# Nanobody substitutions against bacterial thioredoxin

The target is a bacterial thioredoxin: MSNAIKVTKSTFENEVLTQAQLTIVKFGAEWCGPCKKLDPIIDEIVKDNGDVKVCYVDIDHDGELAAEYGILSVPSTLFFKQGKVMSSIIGLVPKAKLQTAIDQYK

The starting binder is a nanobody, numbered sequentially along its chain: QVQLVESGGGLVQAGGSLRLSCAASGITFSIYWMAWYRQDPGKQRALVARIFTSGGTVYDDSVKGRFTISRDNAKNTVHLQMNSLKPEDTAVYYCNAASLREGREYWGQGTQVTVSS

Modelled complex:
């Protein structure tokens, strides 16, 4: 499990959509090996980027959110700003790729 | 072999009801999102209703309050209760199963629903 803030359908608007700052949402599941490998990378992102909010959605609990945002595989990382999806990254990726996206949309 | 077999379609008068059923075999049903889609001649299939593994549901706006999707994981079935039917509901209805865990999607052969005025 990542140390990102866990969000559900009921909290998504408050935790993600109403946020003006860059908010990163990782979609994942407990059965997903690559998701577990991404977790420590997300922890470093949270530590290194104090002005960026990082959230997590469990697709087994909140399949509705996954369907709403067109999630076809996990992990998927969506970059929100002012309630709008700015970009997405599919799969396990190095920290540098996440950081490049953060720097672009910060 | 994966099979999704629809039943329960047919001809019904406007204002009437139908219950569509889809029996699934060859999958681990409990990890599949189940859905009903409809297809009009010359058009792409459109989502009518979906029921997630959590039990959560979503509906197309045109059927909300009239149709109810449900699932029975013990019997590997998904159902669509169609009430207050209108001629506009006339279409071929397809059962759909999809799993992100297995990376698979399956379709049934379809069942005709015809609503006469």

All structures and binding outcomes here are computed predictions, not measurements.

## Trial 1

In the binder's CDR2 loop, Ser54 grazes Asp60 and His61 in a target loop. What does Ser54Arg do?

Prediction: The variant is predicted to bind more weakly than the starting design, and it cannot be placed reliably on the target. Arginine could in principle pair with Asp60, but its long side chain may not fit where serine sits.

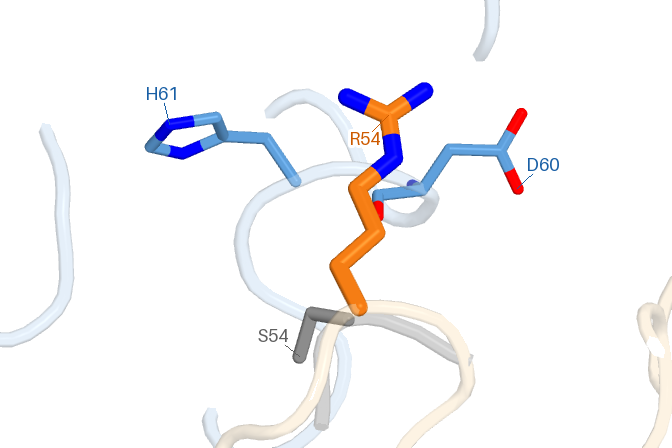
Ser54Arg beside target Asp60 and His61, with the old side chain in gray, the new one in orange and target residues in blue. These views use one predicted model apiece and draw its polar contacts as dashes; a bond that most other predictions lack is treated as absent in the text.

## Trial 2

Lysine is also positive, but slimmer at its tip. How does Ser54Lys fare at the same light contact with target Asp60 and His61?

Prediction: It ranks worse than the starting design, with no dependable binding position. A nearby acid is evidently not enough to make a long, positive side chain useful here.

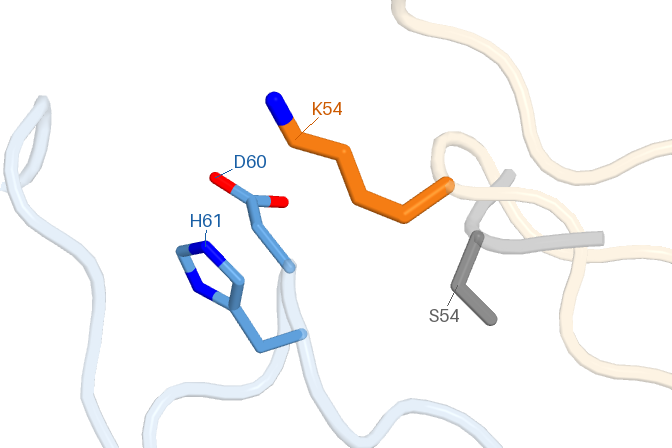
Ser54Lys with target Asp60 and His61.

## Trial 3

The binder's Val58, in CDR2, just reaches Glu64 on a target helix. What follows when Val58Ile lengthens it by one carbon?

Prediction: The ranking is essentially unchanged, and the starting design remains the best so far. Ile58 rests more fully against Glu64, while the binder's Trp33 loses its contact with target Ala66. The gain and the loss may cancel.

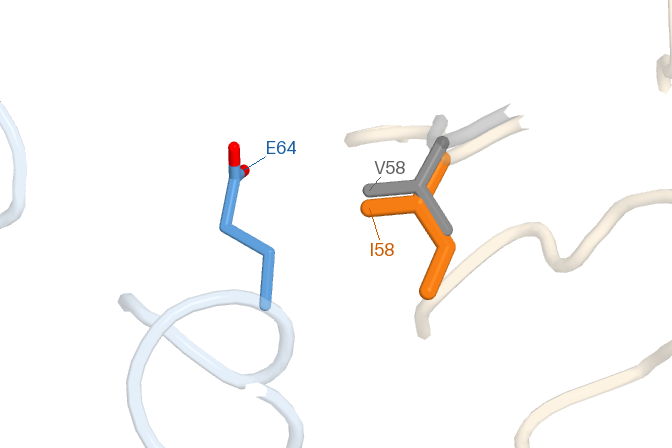
Val58Ile with target Glu64.

## Trial 4

Trp33, in the binder's CDR1, lies against Gly63, Ala66 and Ala67 on the target helix. What is the effect of Trp33Phe?

Prediction: The modelled interaction gets weaker, and the binder's placement becomes uncertain. Glycine and alanine leave a fairly flat helix face, which tryptophan's broad double ring probably covers better than a single ring can.

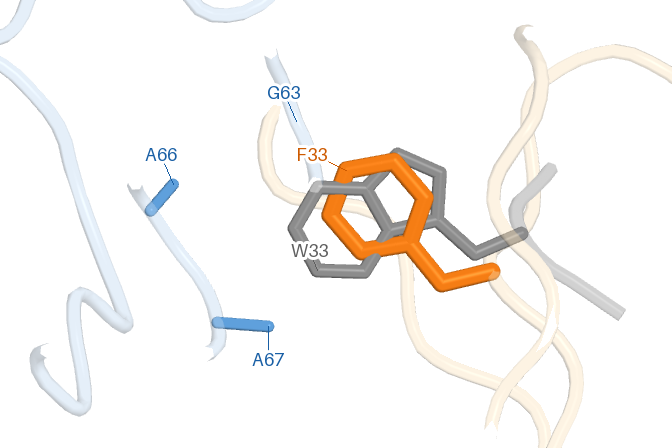
Trp33Phe with target Gly63, Ala66 and Ala67.

## Trial 5

The binder's Thr57, in CDR2, has no consistent target contact, while Arg101, in CDR3, leans on target Trp31. How does Thr57Leu/Arg101Glu compare?

Prediction: This pair ranks worse than the starting design and yields no trustworthy pose. Arginine can lay its flat, positive tip against an aromatic ring, an interaction glutamate cannot reproduce. That loss is plausible, but its effect cannot be separated from that of Leu57.

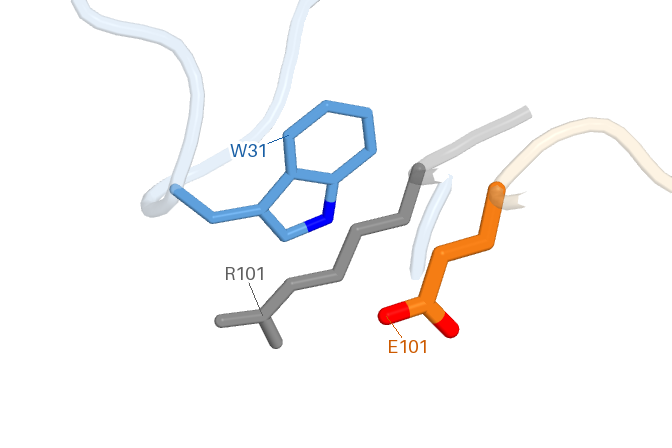
Arg101Glu with target Trp31.

## Trial 6

Thr53, in the binder's CDR2, makes only glancing contact with target Asp60. What happens when Thr53Gly removes its side chain?

Prediction: Weaker binding is predicted, with no clear docking position. So light a contact hardly explains the result. Glycine may make CDR2 more flexible, unsettling the neighboring Phe52.

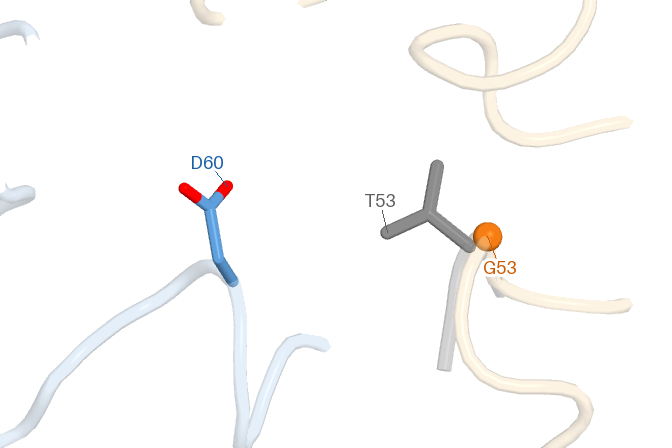
Thr53Gly, laid onto the earlier design's pose, with target Asp60.

## Trial 7

The binder's Phe52, in CDR2, sits against Gly63, Glu64 and Ala67 of the target helix. What comes of Phe52Leu, which stays hydrophobic but gives up the ring?

Prediction: The substitution is predicted to be damaging, and the complex has no reliable arrangement. A flat ring probably fits this shallow surface better than branched leucine, so hydrophobicity alone seems insufficient.

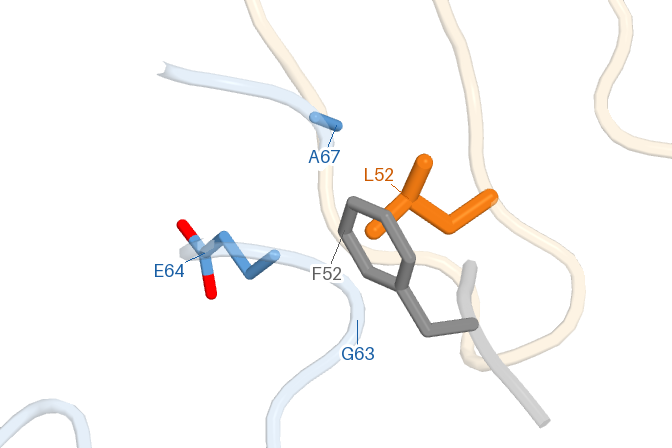
Phe52Leu with target Gly63, Glu64 and Ala67.

## Trial 8

Ser54Thr keeps the binder's hydroxyl group and adds a methyl where serine brushes target Asp60 and His61. How does it rank?

Prediction: It ranks worse than the starting design, and its pose is unresolved. Threonine, lysine and arginine are all larger than serine, which suggests limited room at this position, whatever the charge.

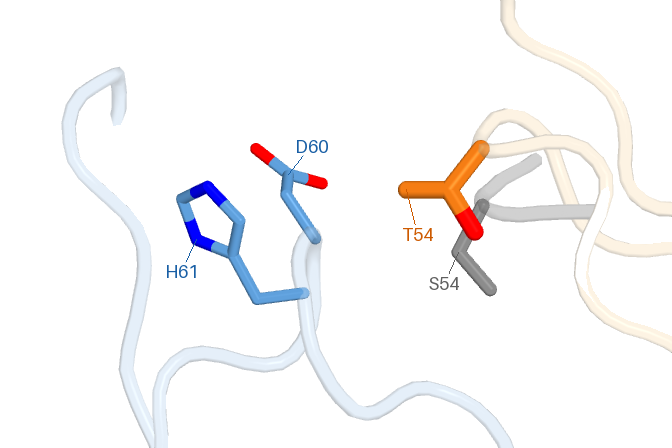
Ser54Thr with target Asp60 and His61.

## Trial 9

The binder's Ser54 skims target Asp60 and His61, and Leu100, in CDR3, nestles against Ile59 and Leu72 in the target's loops. What does Ser54Ala/Leu100Ile do?

Prediction: The variant is predicted to bind more tightly and becomes the best design so far, so both substitutions are carried forward. Ala54 keeps serine's light contacts. Ile100 retains Ile59 and Leu72 and adds target Ser73, while the binder's Val58 settles against target Glu64.

Alanine fits the apparent need for a small residue, and isoleucine's branching may suit the hydrophobic patch. Neither is tested alone, so the credit belongs to the pair.

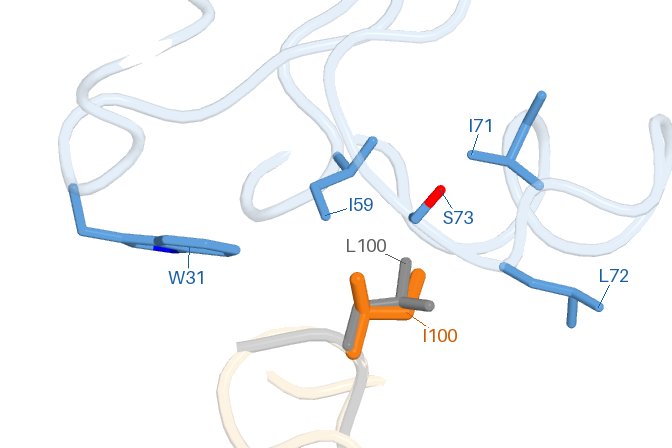
Leu100Ile with target Trp31, Ile59, Ile71, Leu72 and Ser73.

## Trial 10

In the best design so far, Trp33 covers target Gly63, Ala66 and Ala67, and Arg101 meets target Trp31. What if Trp33Arg/Arg101Trp exchanges these binder residues?

Prediction: The modelled interaction gets much weaker, and no convincing pose emerges. The exchange puts a charge on a largely nonpolar helix face and removes a possible attraction between arginine and the target's ring. Either change, or both, could be responsible.

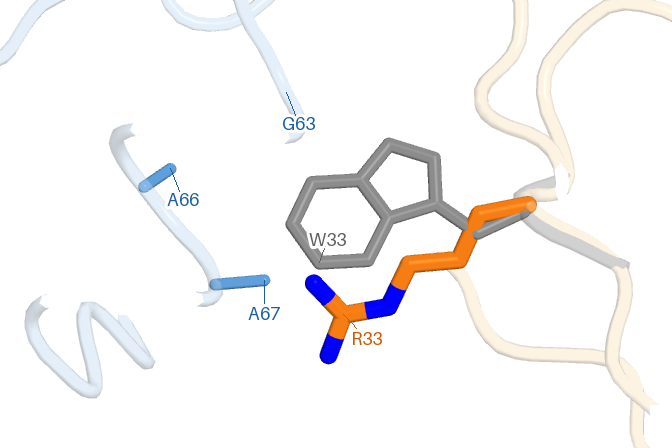
Trp33Arg, laid onto the earlier design's pose, with target Gly63, Ala66 and Ala67.

## Trial 11

How does Trp33Asp fare on its own, placing a short acid where the binder's ring meets target Gly63, Ala66 and Ala67?

Prediction: It ranks far worse than the best design so far, with no settled placement. Aspartate offers little surface to cover the helix, and burying its charge against glycine and alanine is probably costly.

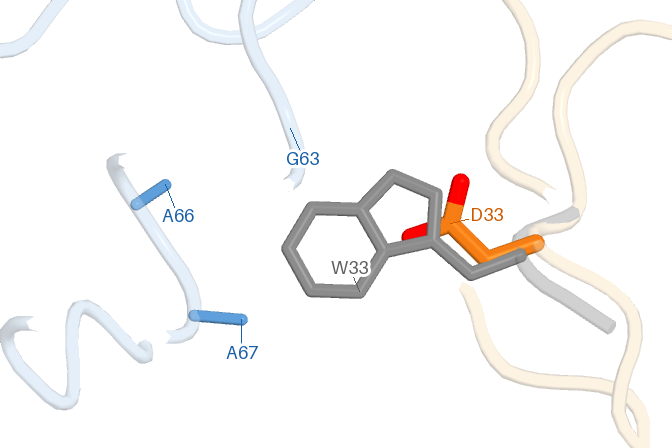
Trp33Asp with target Gly63, Ala66 and Ala67.

## Trial 12

Asparagine is about the size of aspartate but neutral. What does Trp33Asn do to the binder's contact with target Gly63, Ala66 and Ala67?

Prediction: Binding is again predicted to be much weaker, and the pose remains doubtful. Charge therefore cannot be the whole explanation. Every replacement tried here, including phenylalanine, lacks tryptophan's broad ring system, which is probably what matters.

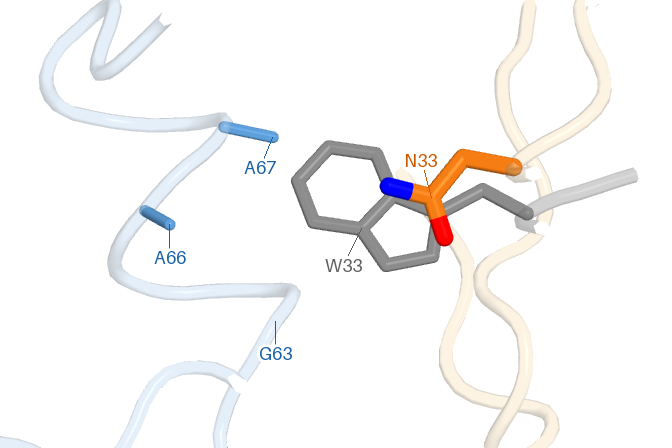
Trp33Asn with target Gly63, Ala66 and Ala67.

## Trial 13

The binder's Ala54 lightly meets target Asp60 and His61, and Ile100 presses against target Ile59, Leu72 and Ser73. What follows from Ala54Ser/Ile100Asn?

Prediction: The pair is predicted to be severely damaging, leaving the binding position undefined. Serine at 54 is compatible with the starting pose, so suspicion falls on polar Asn100 facing hydrophobic side chains. This trial does not isolate it, however.

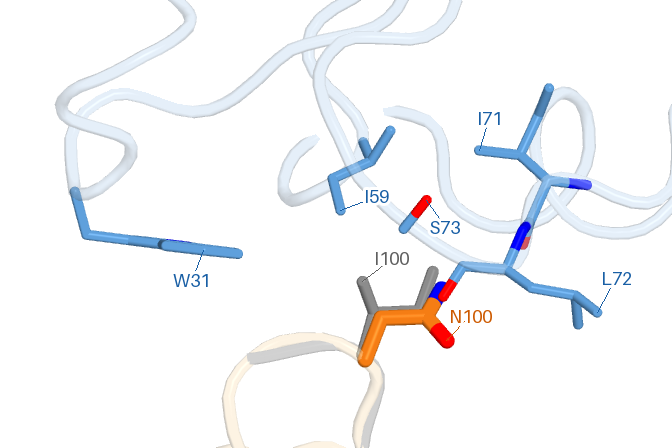
Ile100Asn, laid onto the earlier design's pose, with target Trp31, Ile59, Ile71, Leu72 and Ser73.

## Trial 14

The binder's Val58 rests on target Glu64, and Ile100 on target Ile59, Leu72 and Ser73. What is the effect of making both aromatic with Val58Tyr/Ile100Trp?

Prediction: The variant ranks far below the best design so far and cannot be docked with confidence. Bulky rings may crowd sites that already hold compact, branched side chains, though the share of each substitution is unknown.

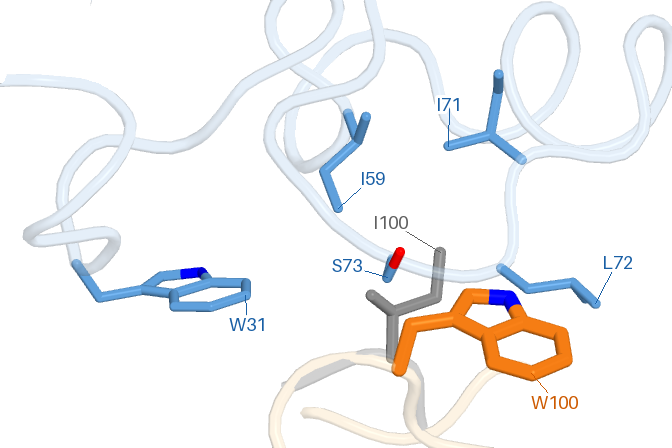
Ile100Trp, laid onto the earlier design's pose, with target Trp31, Ile59, Ile71, Leu72 and Ser73.

## Trial 15

The binder's Phe52 lies on target Gly63, Glu64 and Ala67, with Val58 also against Glu64. How does shrinking both through Phe52Leu/Val58Ala turn out?

Prediction: A much weaker interaction is modelled, without a credible pose. Both substitutions take away surface facing the helix. Phe52Leu alone ranks worse in the starting design, but that different background leaves the added cost of Val58Ala unclear.

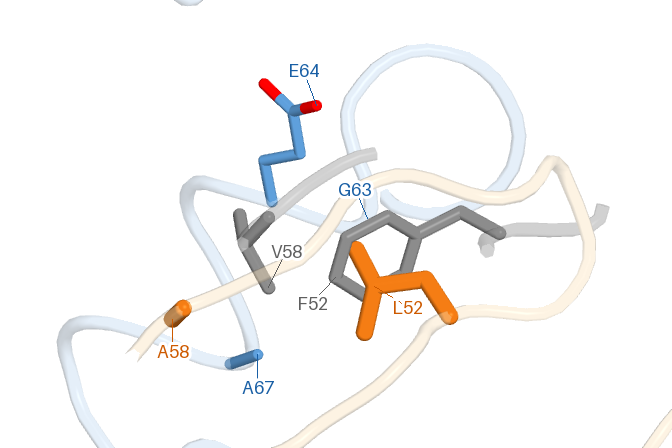
Phe52Leu/Val58Ala with target Gly63, Glu64 and Ala67.

## Trial 16

Ala98, in the binder's CDR3, makes no lasting contact with the target. What happens when Ala98Phe gives it an aromatic ring?

Prediction: The variant is predicted to bind much more tightly than the best design so far, and the substitution is kept. Phe98 lies against target Leu72, and the binder's Ile100 now also reaches target Val74. The ring probably fills unused space beside Leu72, extending the hydrophobic contact while the existing anchors stay in place.

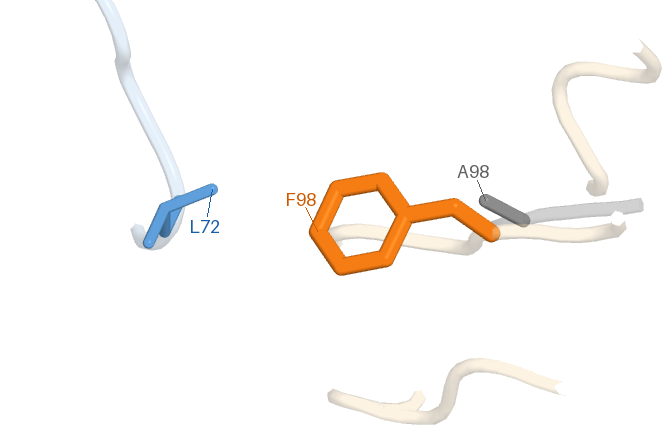
Ala98Phe with target Leu72.

## The best design and what the target favors

The best design overall carries Ser54Ala/Ala98Phe/Leu100Ile: QVQLVESGGGLVQAGGSLRLSCAASGITFSIYWMAWYRQDPGKQRALVARIFTAGGTVYDDSVKGRFTISRDNAKNTVHLQMNSLKPEDTAVYYCNAFSIREGREYWGQGTQVTVSS

It ranks far better than the starting design, although its predicted interface is only moderately confident.

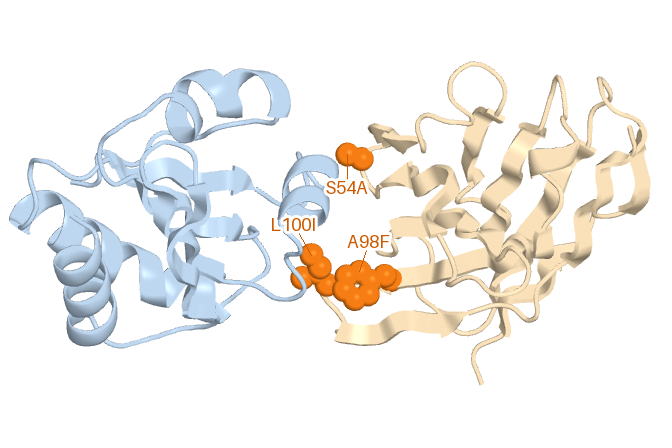
The whole final complex, with the target in pale blue, the binder in pale orange and side chains that differ from the start as orange spheres.

The predictions favor broad aromatic side chains against the target helix. The binder's Trp33 covers Gly63, Ala66 and Ala67, and its Phe52 covers Gly63, Glu64 and Ala67. Beside target Glu64, binder position 58 accepts valine or, in the starting design, isoleucine.

On the target's loops, the predictions favor hydrophobic CDR3 residues: Phe98 against Leu72, and compact Ile100 against Ile59, Leu72, Ser73 and Val74. Phe98 gives the clearest gain from a single substitution. The binder's Arg101 on target Trp31 looks worth keeping, though it is only ever changed alongside another residue.

In CDR2, the predictions favor a small residue at 54, alanine or serine, and threonine over glycine at 53. They argue against enlarging position 54 to reach target Asp60, and against smaller or polar replacements for Trp33 or leucine in place of Phe52. Polar or very bulky residues at 100 also look unfavorable, on the less direct evidence of paired substitutions.